# Side-chain changes in a nanobody against a Pseudomonas PrtN family protein

Target, a Pseudomonas pyocin activator of the PrtN family: MITTLERLTAKHNKEVLTLTEVREEYFQGITTKHLQRLMREGKVTLKVTQPYPGRRAPKVVHLADLADWLDELANSNKPAAHQAA

Starting nanobody (VHH): QVQLVESGGGLVQAGGSLRLSCAASGSTSRINLKGWYRQAPGKERELVAAIFDSGRLNYADSVKGRFTISRDNAKNTVYLQMNSLKPEDTAVYYCNFFRLSLRGGRFDYDDYWGKGTPVTVSS

Backbone model:
């Protein structure tokens, strides 16, 4: 079984995406500004980093963090508690 | 659709406490996040506290140690216990239920808001 990170690496063929690339691939129905608002509101908890300090530094997403976030969402959306019943 | 009704707001002196309640009705399956947001006059609405489906908690720094979010899933209700209130906590408090779904490699979301309950903290 291949991991989420392995699938993402094969799909994107790089280790880091810009926030704009994440929006274009996964959030096509909203603007980057709207996605950032959802992140500020704590609704999209995808980890965003800056490669160097400063408020003008670009915002990027490491594929490992994206993979973790996708796996977390898959677990949260499962009716796994009801499987035990 | 989901309908949210907040209650428990009001006028309280600084140092006091309030407990907000948010009752949800309608289709509440697969809600990823339930939370409280607030908006003071002339300011943007901001996160106060959220509880994820997993049970993970997220608090604004300005309320940590003073506010506690909790839920009763059987009643589809979420609560905000607000202690040690300050005049800076004066705002309209909104309940929010947020659903995030991945379909065909793309995210869809639903963002349900209550009408808000005003809280005034007098000095």
């Amino acid at each position: 079984m291949i991991t989420t990170l392995e699938r993402l690496t094969a799909k994107h063929n790089k280790e880091v995406l810009t926030l704009t690339e994440v929006r274009e691939e996964y959030f096509q129905g909203i603007t980057t500004k709207h996605l950032q608002r959802l992140m500020r509101e704590g609704k999209v908890t995808l980890k965003v980093t800056q490669p160097y300090p400063g408020r003008r530094a670009p915002k990027v997403v490491h594929l490992a963090d994206l993979a973790d976030w996708l796996d977390e969402l898959a677990n949260s959306n499962k009716p796994a508690a009801h499987q035990a019943a | 659709q989901v309908q949210l009704v907040e209650s428990g707001g009001g006028l309280v002196q600084a140092g006091g406490s309030l407990r907000l309640s948010c009752a949800a009705s309608g289709s509440t399956s697969r809600i990823n996040l339930k939370g409280w947001y607030r908006q003071a006059p002339g300011k943007e609405r901001e996160l106060v506290a959220a509880i994820f489906d997993s049970g993970r908690l997220n608090y604004a720094d300005s309320v940590k140690g003073r506010f506690t979010i909790s839920r009763d899933n059987a009643k589809n209700t979420v609560y905000l216990q607000m202690n040690s209130l300050k005049p800076e906590d004066t705002a309209v408090y909104y309940c929010n239920f947020f659903r995030l779904s991945l379909r065909g490699g793309r995210f869809d979301y639903d963002d349900y808001w209550g009408k808000g309950t005003p809280v005034t903290v007098s000095s």

The site combines a nonpolar target surface around Phe27, Ile30, Trp69 and Leu73 with charged residues, including Glu41, Lys43 and Glu72. The starting nanobody meets it mainly through CDR3, with further contacts from CDR1, CDR2 and the framework. Numbering is sequential along each chain, not by an antibody scheme.

All structures, and all judgments of whether a change strengthens, weakens or preserves binding, are computed rather than measured. Each trial alters the current lead, initially the starting nanobody.

## Trial 1: Asp53Asn

Asp53Asn is predicted to be neutral. In CDR2, Asp53 only grazes the target's Ser76, whereas Asn53 rests against it and hydrogen bonds to its backbone. Binder Tyr109 meanwhile loses contact with target Leu38, which may offset the gain. The change is not kept.

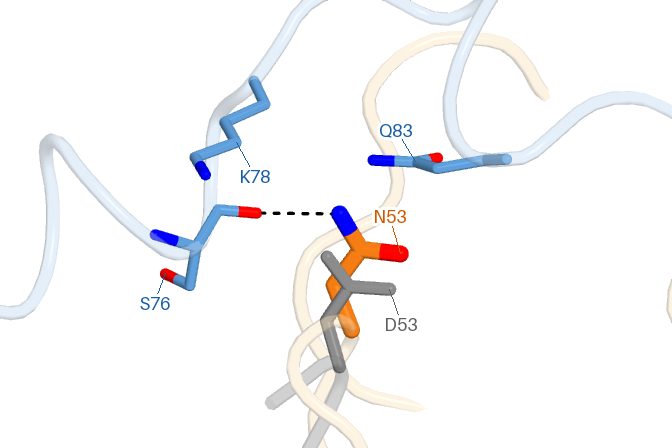
Asp53Asn near target Ser76, Lys78 and Gln83, with the old side chain gray, the new one orange and target residues blue. Only one of the repeated predictions is pictured each time, with dashes for its possible hydrogen bonds; the discussion ignores those that don't recur across predictions.

## Trial 2: Asn96Asp

With Asn96Asp, predicted affinity holds steady. A marginal CDR3 contact with the target's Lys43 becomes a salt bridge. Binder Asp111 already pairs with that lysine, so another carboxylate may add little. Asn96 stays.

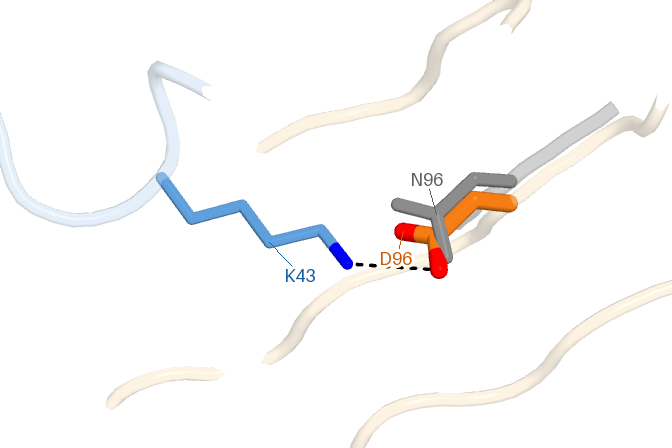
Asn96Asp beside target Lys43.

## Trial 3: Arg56Ser + Phe98Trp + Gly105Ala + Tyr109Arg

This variant is expected to be a far weaker binder, and it has no reliable modelled pose. It replaces CDR2 Arg56, which pairs with target Glu72, and CDR3 Phe98, which lies against target Lys43. It also puts a charge where Tyr109 meets target Ile30, His34 and Leu38. No single change can be blamed, and none is kept.

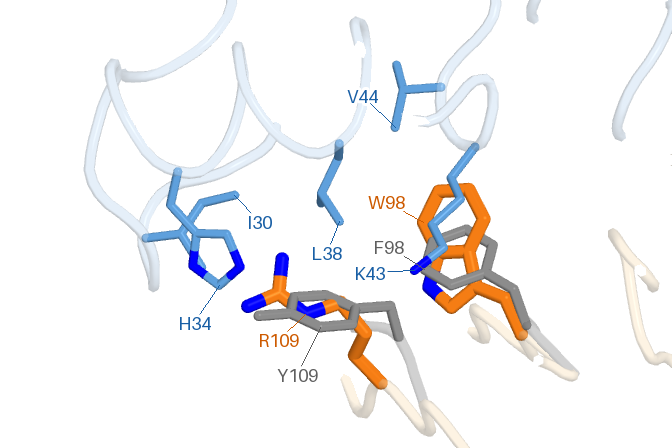
Tyr109Arg and Phe98Trp laid onto the earlier pose, near target Ile30, His34, Leu38 and Lys43.

## Trial 4: Ser54Tyr + Phe98Arg

The pair is computed to be strongly unfavorable, leaving the binder's placement uncertain. Ser54 in CDR2 scarcely reaches the target's Ser76. Arginine at 98 would bring a positive charge toward target Lys43, a plausible penalty, though the bulk of Tyr54 could also matter. Both are dropped.

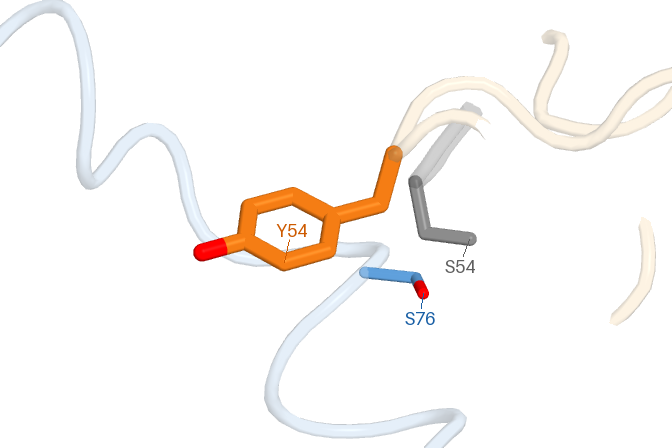
Ser54Tyr laid onto the earlier pose, beside target Ser76.

## Trial 5: Phe98Glu + Leu100Ile + Gly105Leu + Phe107Leu

Predicted affinity falls sharply with these CDR3 changes, and no dependable complex emerges. In the current lead, Leu100 and Phe107 cover the target's Trp69 and Leu73, and Phe107 also reaches Tyr26, Phe27 and Leu70. Keeping those positions nonpolar and offering a glutamate to target Lys43 does not suffice in this combination, which is discarded.

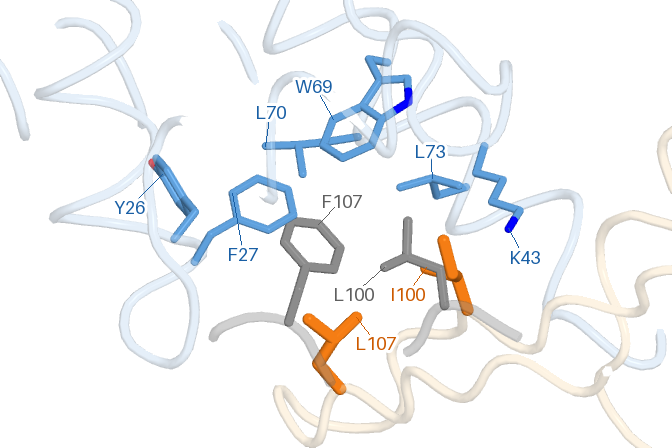
Phe107Leu and Leu100Ile laid onto the earlier pose, near target Tyr26, Phe27, Trp69 and Leu73.

## Trial 6: Arg106Leu

Arg106Leu is expected neither to help nor to hurt. This CDR3 position gives up its hydrogen bond to the target's Gln28 but still lies against it, and now against Tyr26 too. Binder Asn32 loses its hydrogen bond to target Asn77. Nonpolar contact seems able to compensate, and the current lead stands.

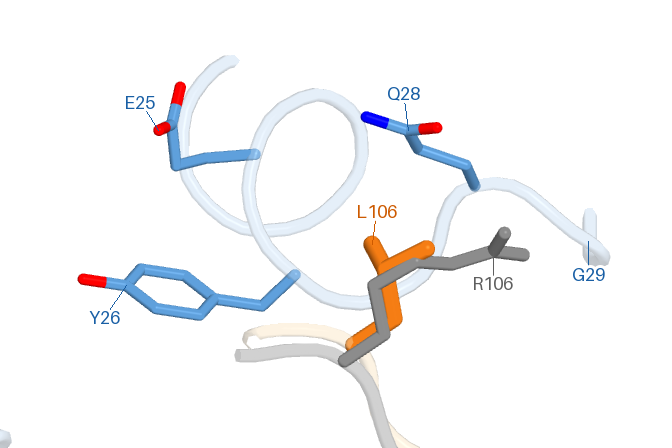
Arg106Leu beside target Glu25, Tyr26, Gln28 and Gly29.

## Trial 7: Arg106Gln + Phe107Ser

Together these changes are predicted to be neutral, although the pose shifts. Gln106 hardly meets the target's Gln28. Ser107 gives up much of the ring's nonpolar contact but touches target Ile30 and hydrogen bonds to the Phe27 backbone. Binder Ser54, Arg56 and Leu102 find new contacts with target Glu72, Thr45 and Trp69, respectively, which may make up the loss. Neither change is retained.

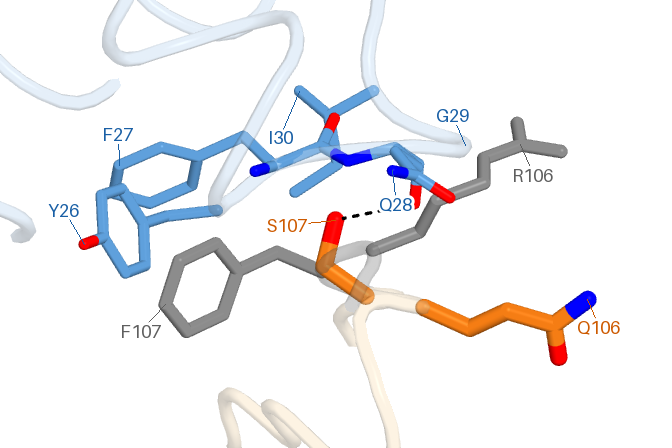
Phe107Ser and Arg106Gln, with the old binder laid onto the new pose, near target Tyr26, Phe27, Gln28 and Ile30.

## Trial 8: Leu100Ser + Arg106Asn

Predicted affinity rises with this CDR3 pair. Position 100 trades contact with the target's Trp69 and Leu73 for a backbone hydrogen bond to Asn77. The short amide of Asn106 binds the target backbone at Phe27 and Gln28, where arginine bonded to Gln28 alone.

Binder Leu102 now contacts target Leu73, and Phe107 gains target Val44 while easing off Tyr26 and Leu70. The loop appears to settle differently, though the credit cannot be divided. This variant becomes the current lead.

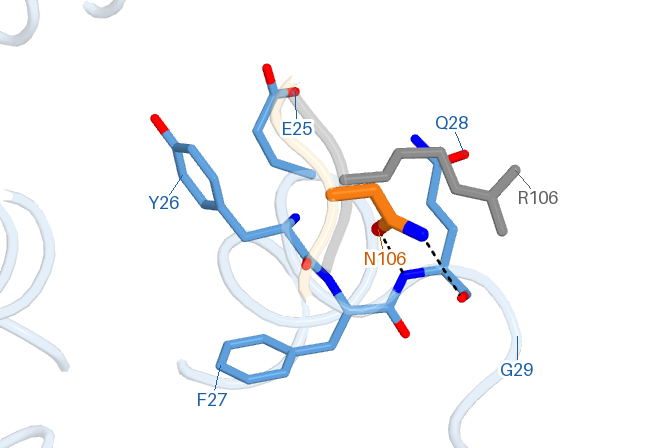
Arg106Asn beside target Glu25, Tyr26, Phe27 and Gln28.

## Trial 9: Ser100Tyr + Asn106Arg

This combination is computed to be unfavorable. Tyr100 leans on the target's Leu73 but lacks the hydrogen bond to Asn77, and Arg106 only brushes Gln28 and Gly29. Binder Phe107 also loses its backbone bond to target Tyr26. The lost hydrogen bonds may outweigh the contacts gained elsewhere, and the current lead is unchanged.

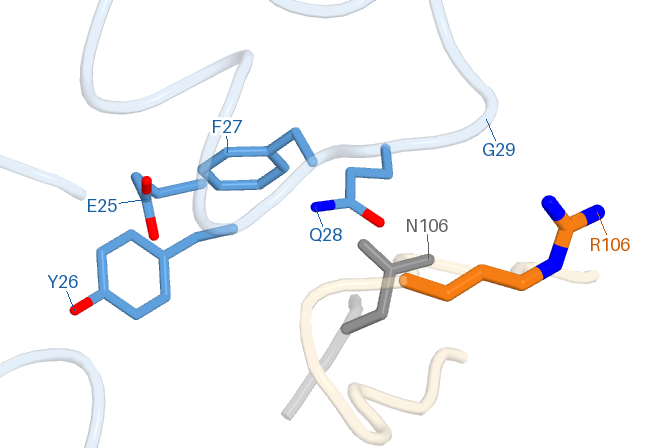
Asn106Arg beside target Phe27, Gln28 and Gly29.

## Trial 10: Asp53Asn + Ser100Leu + Gly105Lys + Asn106Arg

These changes are expected to hurt. Leu100 and Arg106 recover their starting contacts at the expense of those formed in trial 8, while Asn53 stays peripheral. Lys105 sits close to the target's Lys11, so charge repulsion may add to the cost. None is carried forward.

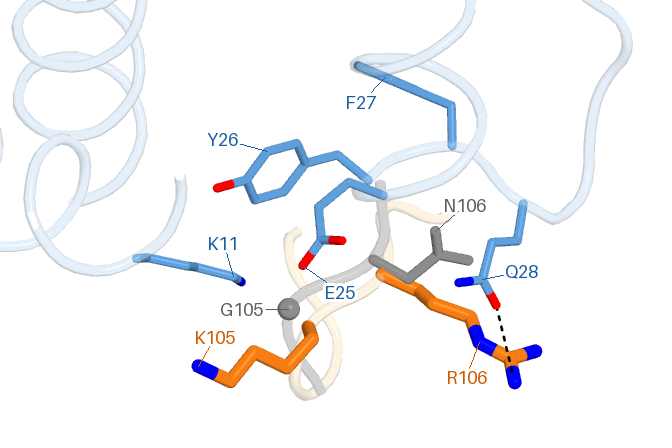
Asn106Arg and Gly105Lys near target Lys11, Phe27 and Gln28.

## Trial 11: Phe52Tyr + Phe98Leu + Phe107Asp + Tyr109Phe

The set is predicted to be highly deleterious and yields no trustworthy pose. It alters the rings that meet the target's Thr45 and Lys43, removes the hydroxyl of Tyr109, which hydrogen bonds to target His34, and places a carboxylate where Phe107 meets target Phe27, Val44 and Trp69. The individual costs are unresolved, and the variant is dropped.

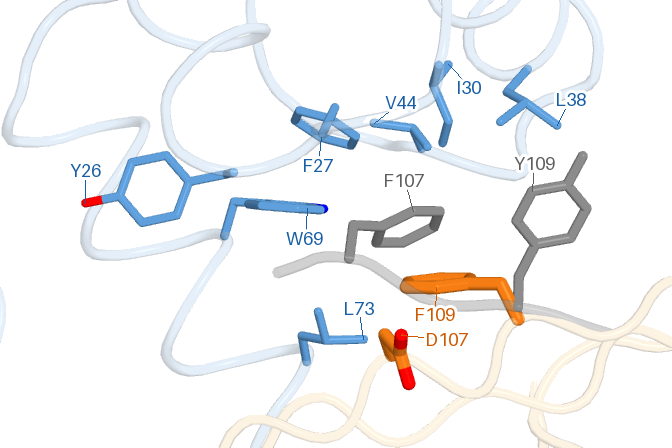
Phe107Asp and Tyr109Phe laid onto the earlier pose, near target Phe27, Ile30, Val44 and Trp69.

## Trial 12: Ser101Phe

Ser101Phe is expected to give a stronger binder. Its own contacts do not explain this, since both side chains merely skim the target's Leu73 and Asn77. Binder Phe107 gains contact with target Ile30, and binder Asp111 no longer sits close to the like charge of target Glu41, suggesting an indirect effect on CDR3. Phe101 joins the current lead.

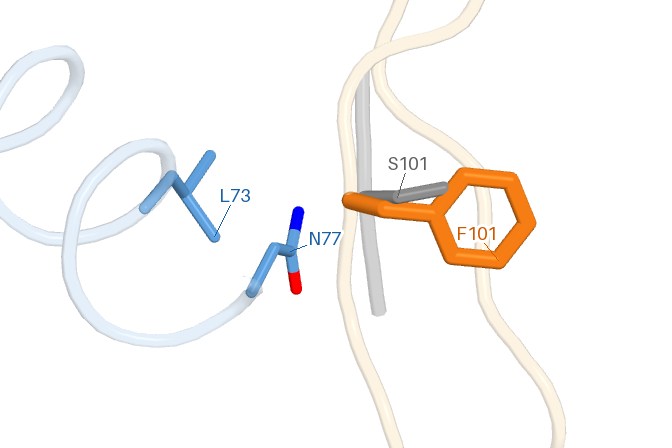
Ser101Phe beside target Leu73 and Asn77.

## Trial 13: Asp53Asn + Ser54Thr + Ser100Arg + Asn106Arg

This combination is computed to be favorable. Arg100 replaces the backbone bond to the target's Asn77 with a salt bridge to Glu72, a hydrogen bond to Thr45 and contact with Leu73. Arginine suits such a spot because its long stem can cover nonpolar surface while its charged tip reaches an acid. Arg106 lies along target Tyr26 and Gln28, bonding to Gln28 and the Glu25 backbone, while Asn53 and Thr54 make little or no contact.

Asn53 and Arg106 also appeared in the unfavorable trial 10, so Arg100 is a likely contributor, though it is not isolated. All four changes enter the current lead.

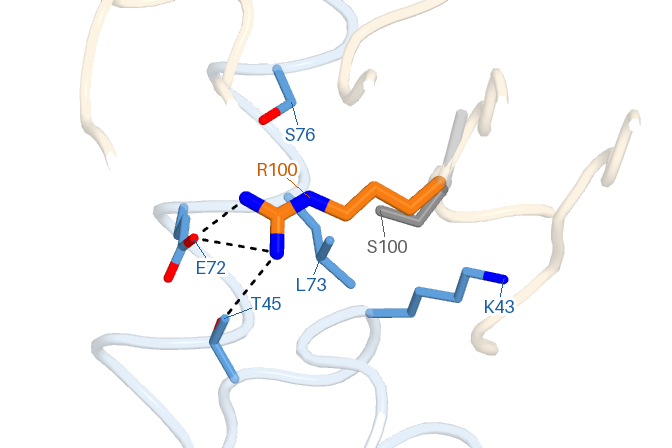
Ser100Arg near target Thr45, Glu72 and Leu73.

## Trial 14: Asn32Phe + Asn58Ser + Phe98Tyr + Phe107Ser

Predicted affinity falls steeply, and the complex cannot be modelled with confidence. CDR1 Asn32 had rested on the target's Ser76, CDR2 Asn58 had been marginal, and Phe98 had spanned target Leu38 and Lys43. Ser107 was tolerated in trial 7, so the other changes or the altered CDR3 may be responsible. The set is rejected.

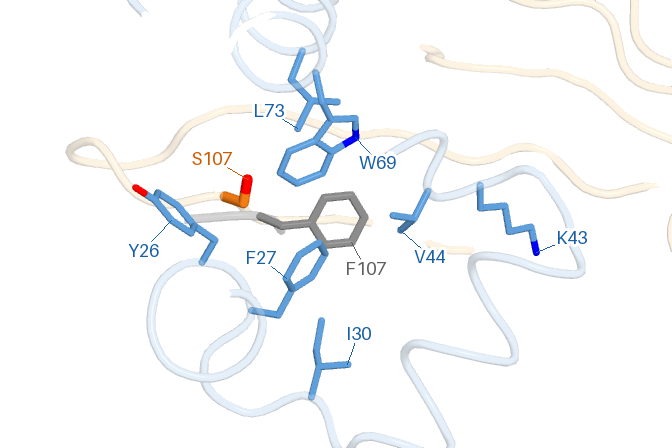
Phe107Ser laid onto the earlier pose, near target Phe27, Ile30, Val44 and Trp69.

## Trial 15: Leu33Trp + Leu102His

The pair is predicted to be strongly deleterious. Trp33 in CDR1 keeps contact with the target's Lys43 and adds a bond to the Glu41 backbone, but framework Tyr37 loses its own bond to that backbone. His102 holds target Leu73 and reaches Ala74 and Asn77, yet leaves Leu70. Crowding near Tyr37 or a polar ring on nonpolar surface could outweigh the new hydrogen bonds. Both leucines stay.

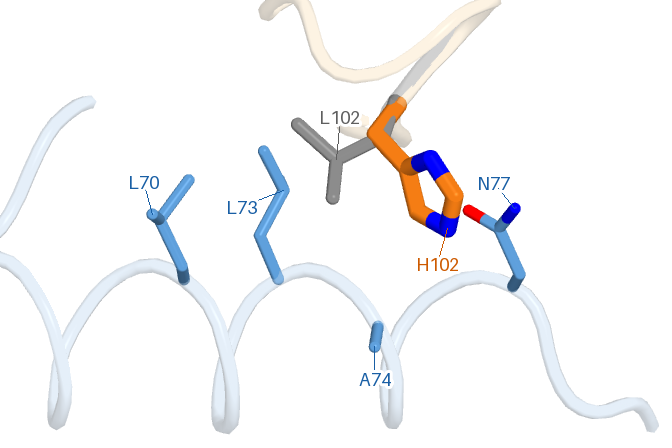
Leu102His near target Leu70, Leu73, Ala74 and Asn77.

## Trial 16: Phe101Tyr

Phe101Tyr leaves predicted affinity about level. Either ring remains at the fringe of the interface, although binder Asn32 and Arg100 gain hydrogen bonds to the target's Ser76. The added hydroxyl seems to matter little, and Phe101 is retained.

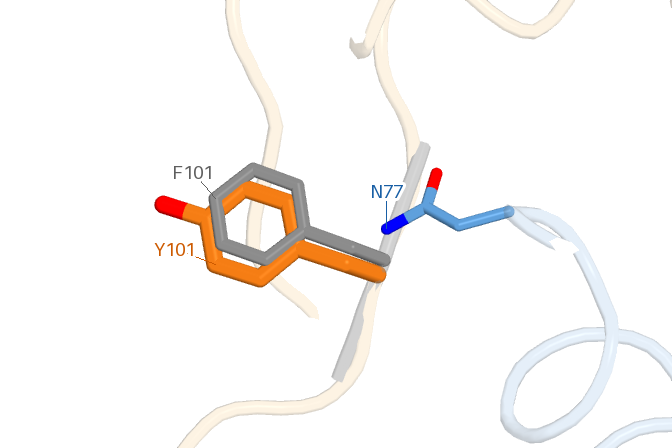
Phe101Tyr beside target Asn77.

## Trial 17: Phe107Asp

Phe107Asp alone is expected to hurt greatly. The residue loses the target's Ile30, Val44 and Trp69 and its backbone bond to Tyr26, bonding instead to the Gln28 backbone. The pose shifts, and the salt bridge from framework Glu44 to target Arg40 breaks. Since uncharged serine was tolerated in an earlier background, the cost may come from a charge at this nonpolar patch as well as from losing the ring. Phe107 stays.

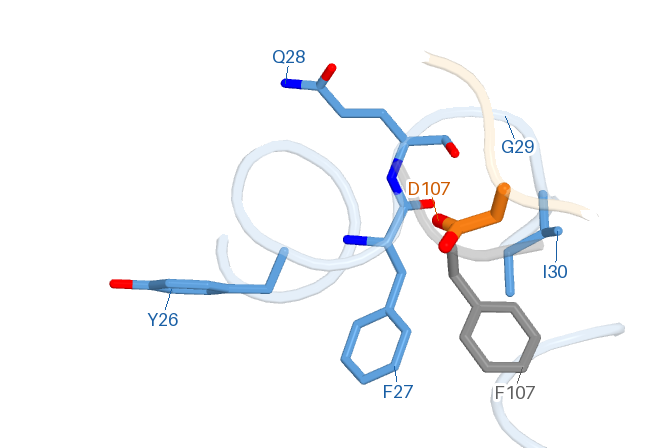
Phe107Asp, with the old binder laid onto the new pose, near target Tyr26, Phe27, Gln28 and Ile30.

## Trial 18: Arg100Phe + Phe101Ser

This variant is expected to be a much weaker binder. Phe100 keeps contact with the target's Leu73 but cannot bond to Glu72 or Thr45, and Ser101 makes no consistent contact. Binder Leu102 and Glu44 lose target Leu70 and Arg40, respectively. Both removing the arginine and undoing trial 12 probably contribute, and neither change is kept.

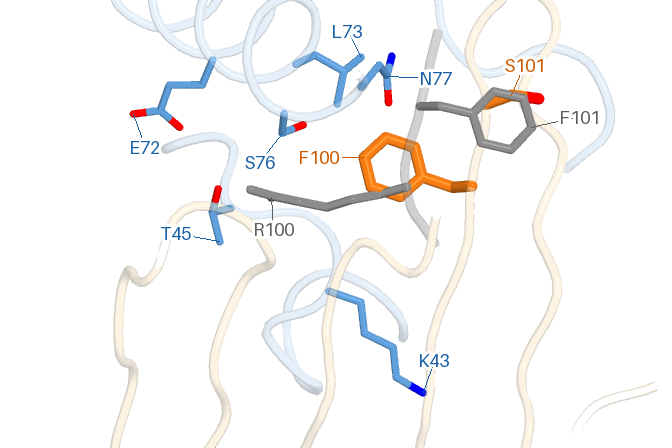
Arg100Phe and Phe101Ser near target Thr45, Glu72, Leu73 and Asn77.

## Trial 19: Arg56Tyr + Arg100Lys + Leu102Asn + Phe107Asn

These changes are computed to be highly unfavorable, with no credible pose. They replace both arginines that pair with the target's Glu72, though Lys100 keeps the charge, and turn nonpolar Leu102 and Phe107 into amides. Polar and nonpolar contacts probably suffer together. The current lead stands.

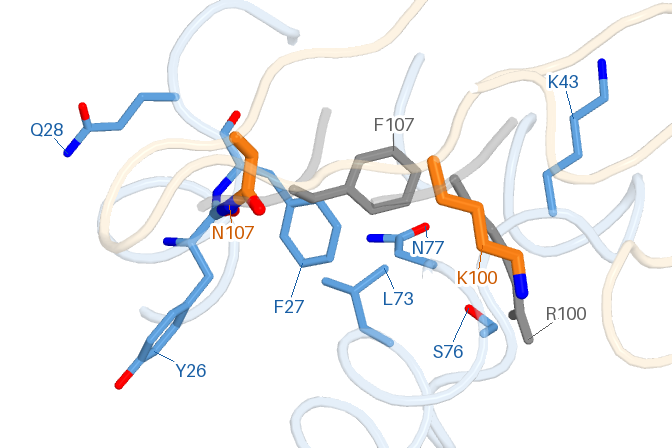
Phe107Asn and Arg100Lys near target Tyr26, Phe27, Leu73 and Ser76.

## The resulting design

The best design is that of trial 13, which differs from the start by Asp53Asn + Ser54Thr + Leu100Arg + Ser101Phe. Its predicted affinity is far higher, and its interface is modelled with confidence.

Final sequence: QVQLVESGGGLVQAGGSLRLSCAASGSTSRINLKGWYRQAPGKERELVAAIFNTGRLNYADSVKGRFTISRDNAKNTVYLQMNSLKPEDTAVYYCNFFRRFLRGGRFDYDDYWGKGTPVTVSS

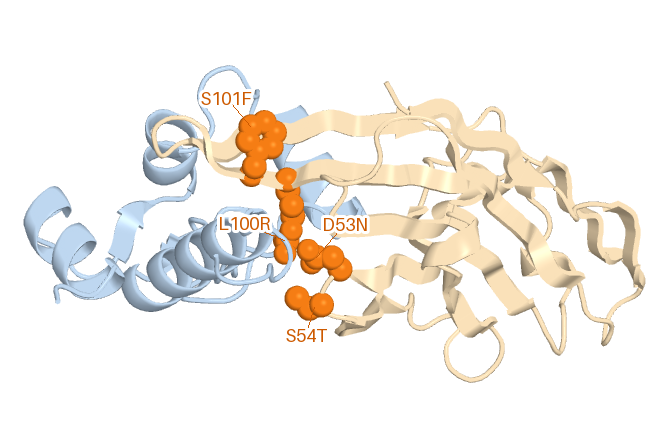
The final complex, with the target pale blue, the binder pale orange and side chains that differ from the start as orange spheres.

## What this target wants from a binder

The predictions favor a nonpolar CDR3 core, with binder Phe107 against target Phe27, Ile30, Val44 and Trp69, Leu102 against target Leu70 and Leu73, and Tyr109 at target Ile30 and His34. Binder Phe98, over target Leu38 and Lys43, looks worth preserving: every variant replacing it loses a reliable pose, though it is never changed alone. An aromatic residue at binder position 101 appears to help indirectly.

Around this core, the favored design matches charges. Binder Arg56 and Arg100 pair with target Glu72, Asp111 with target Lys43, and Glu44 with target Arg40, while framework Tyr37 holds the target backbone at Glu41. Binder positions 53 and 106 are more permissive.

The predictions argue most clearly against aspartate at binder position 107. With less certainty, they disfavor a polar residue at 102, tryptophan at 33, an aromatic ring at 100 and positive charges facing the target's lysines. An added hydrogen bond or salt bridge does not by itself ensure higher predicted affinity.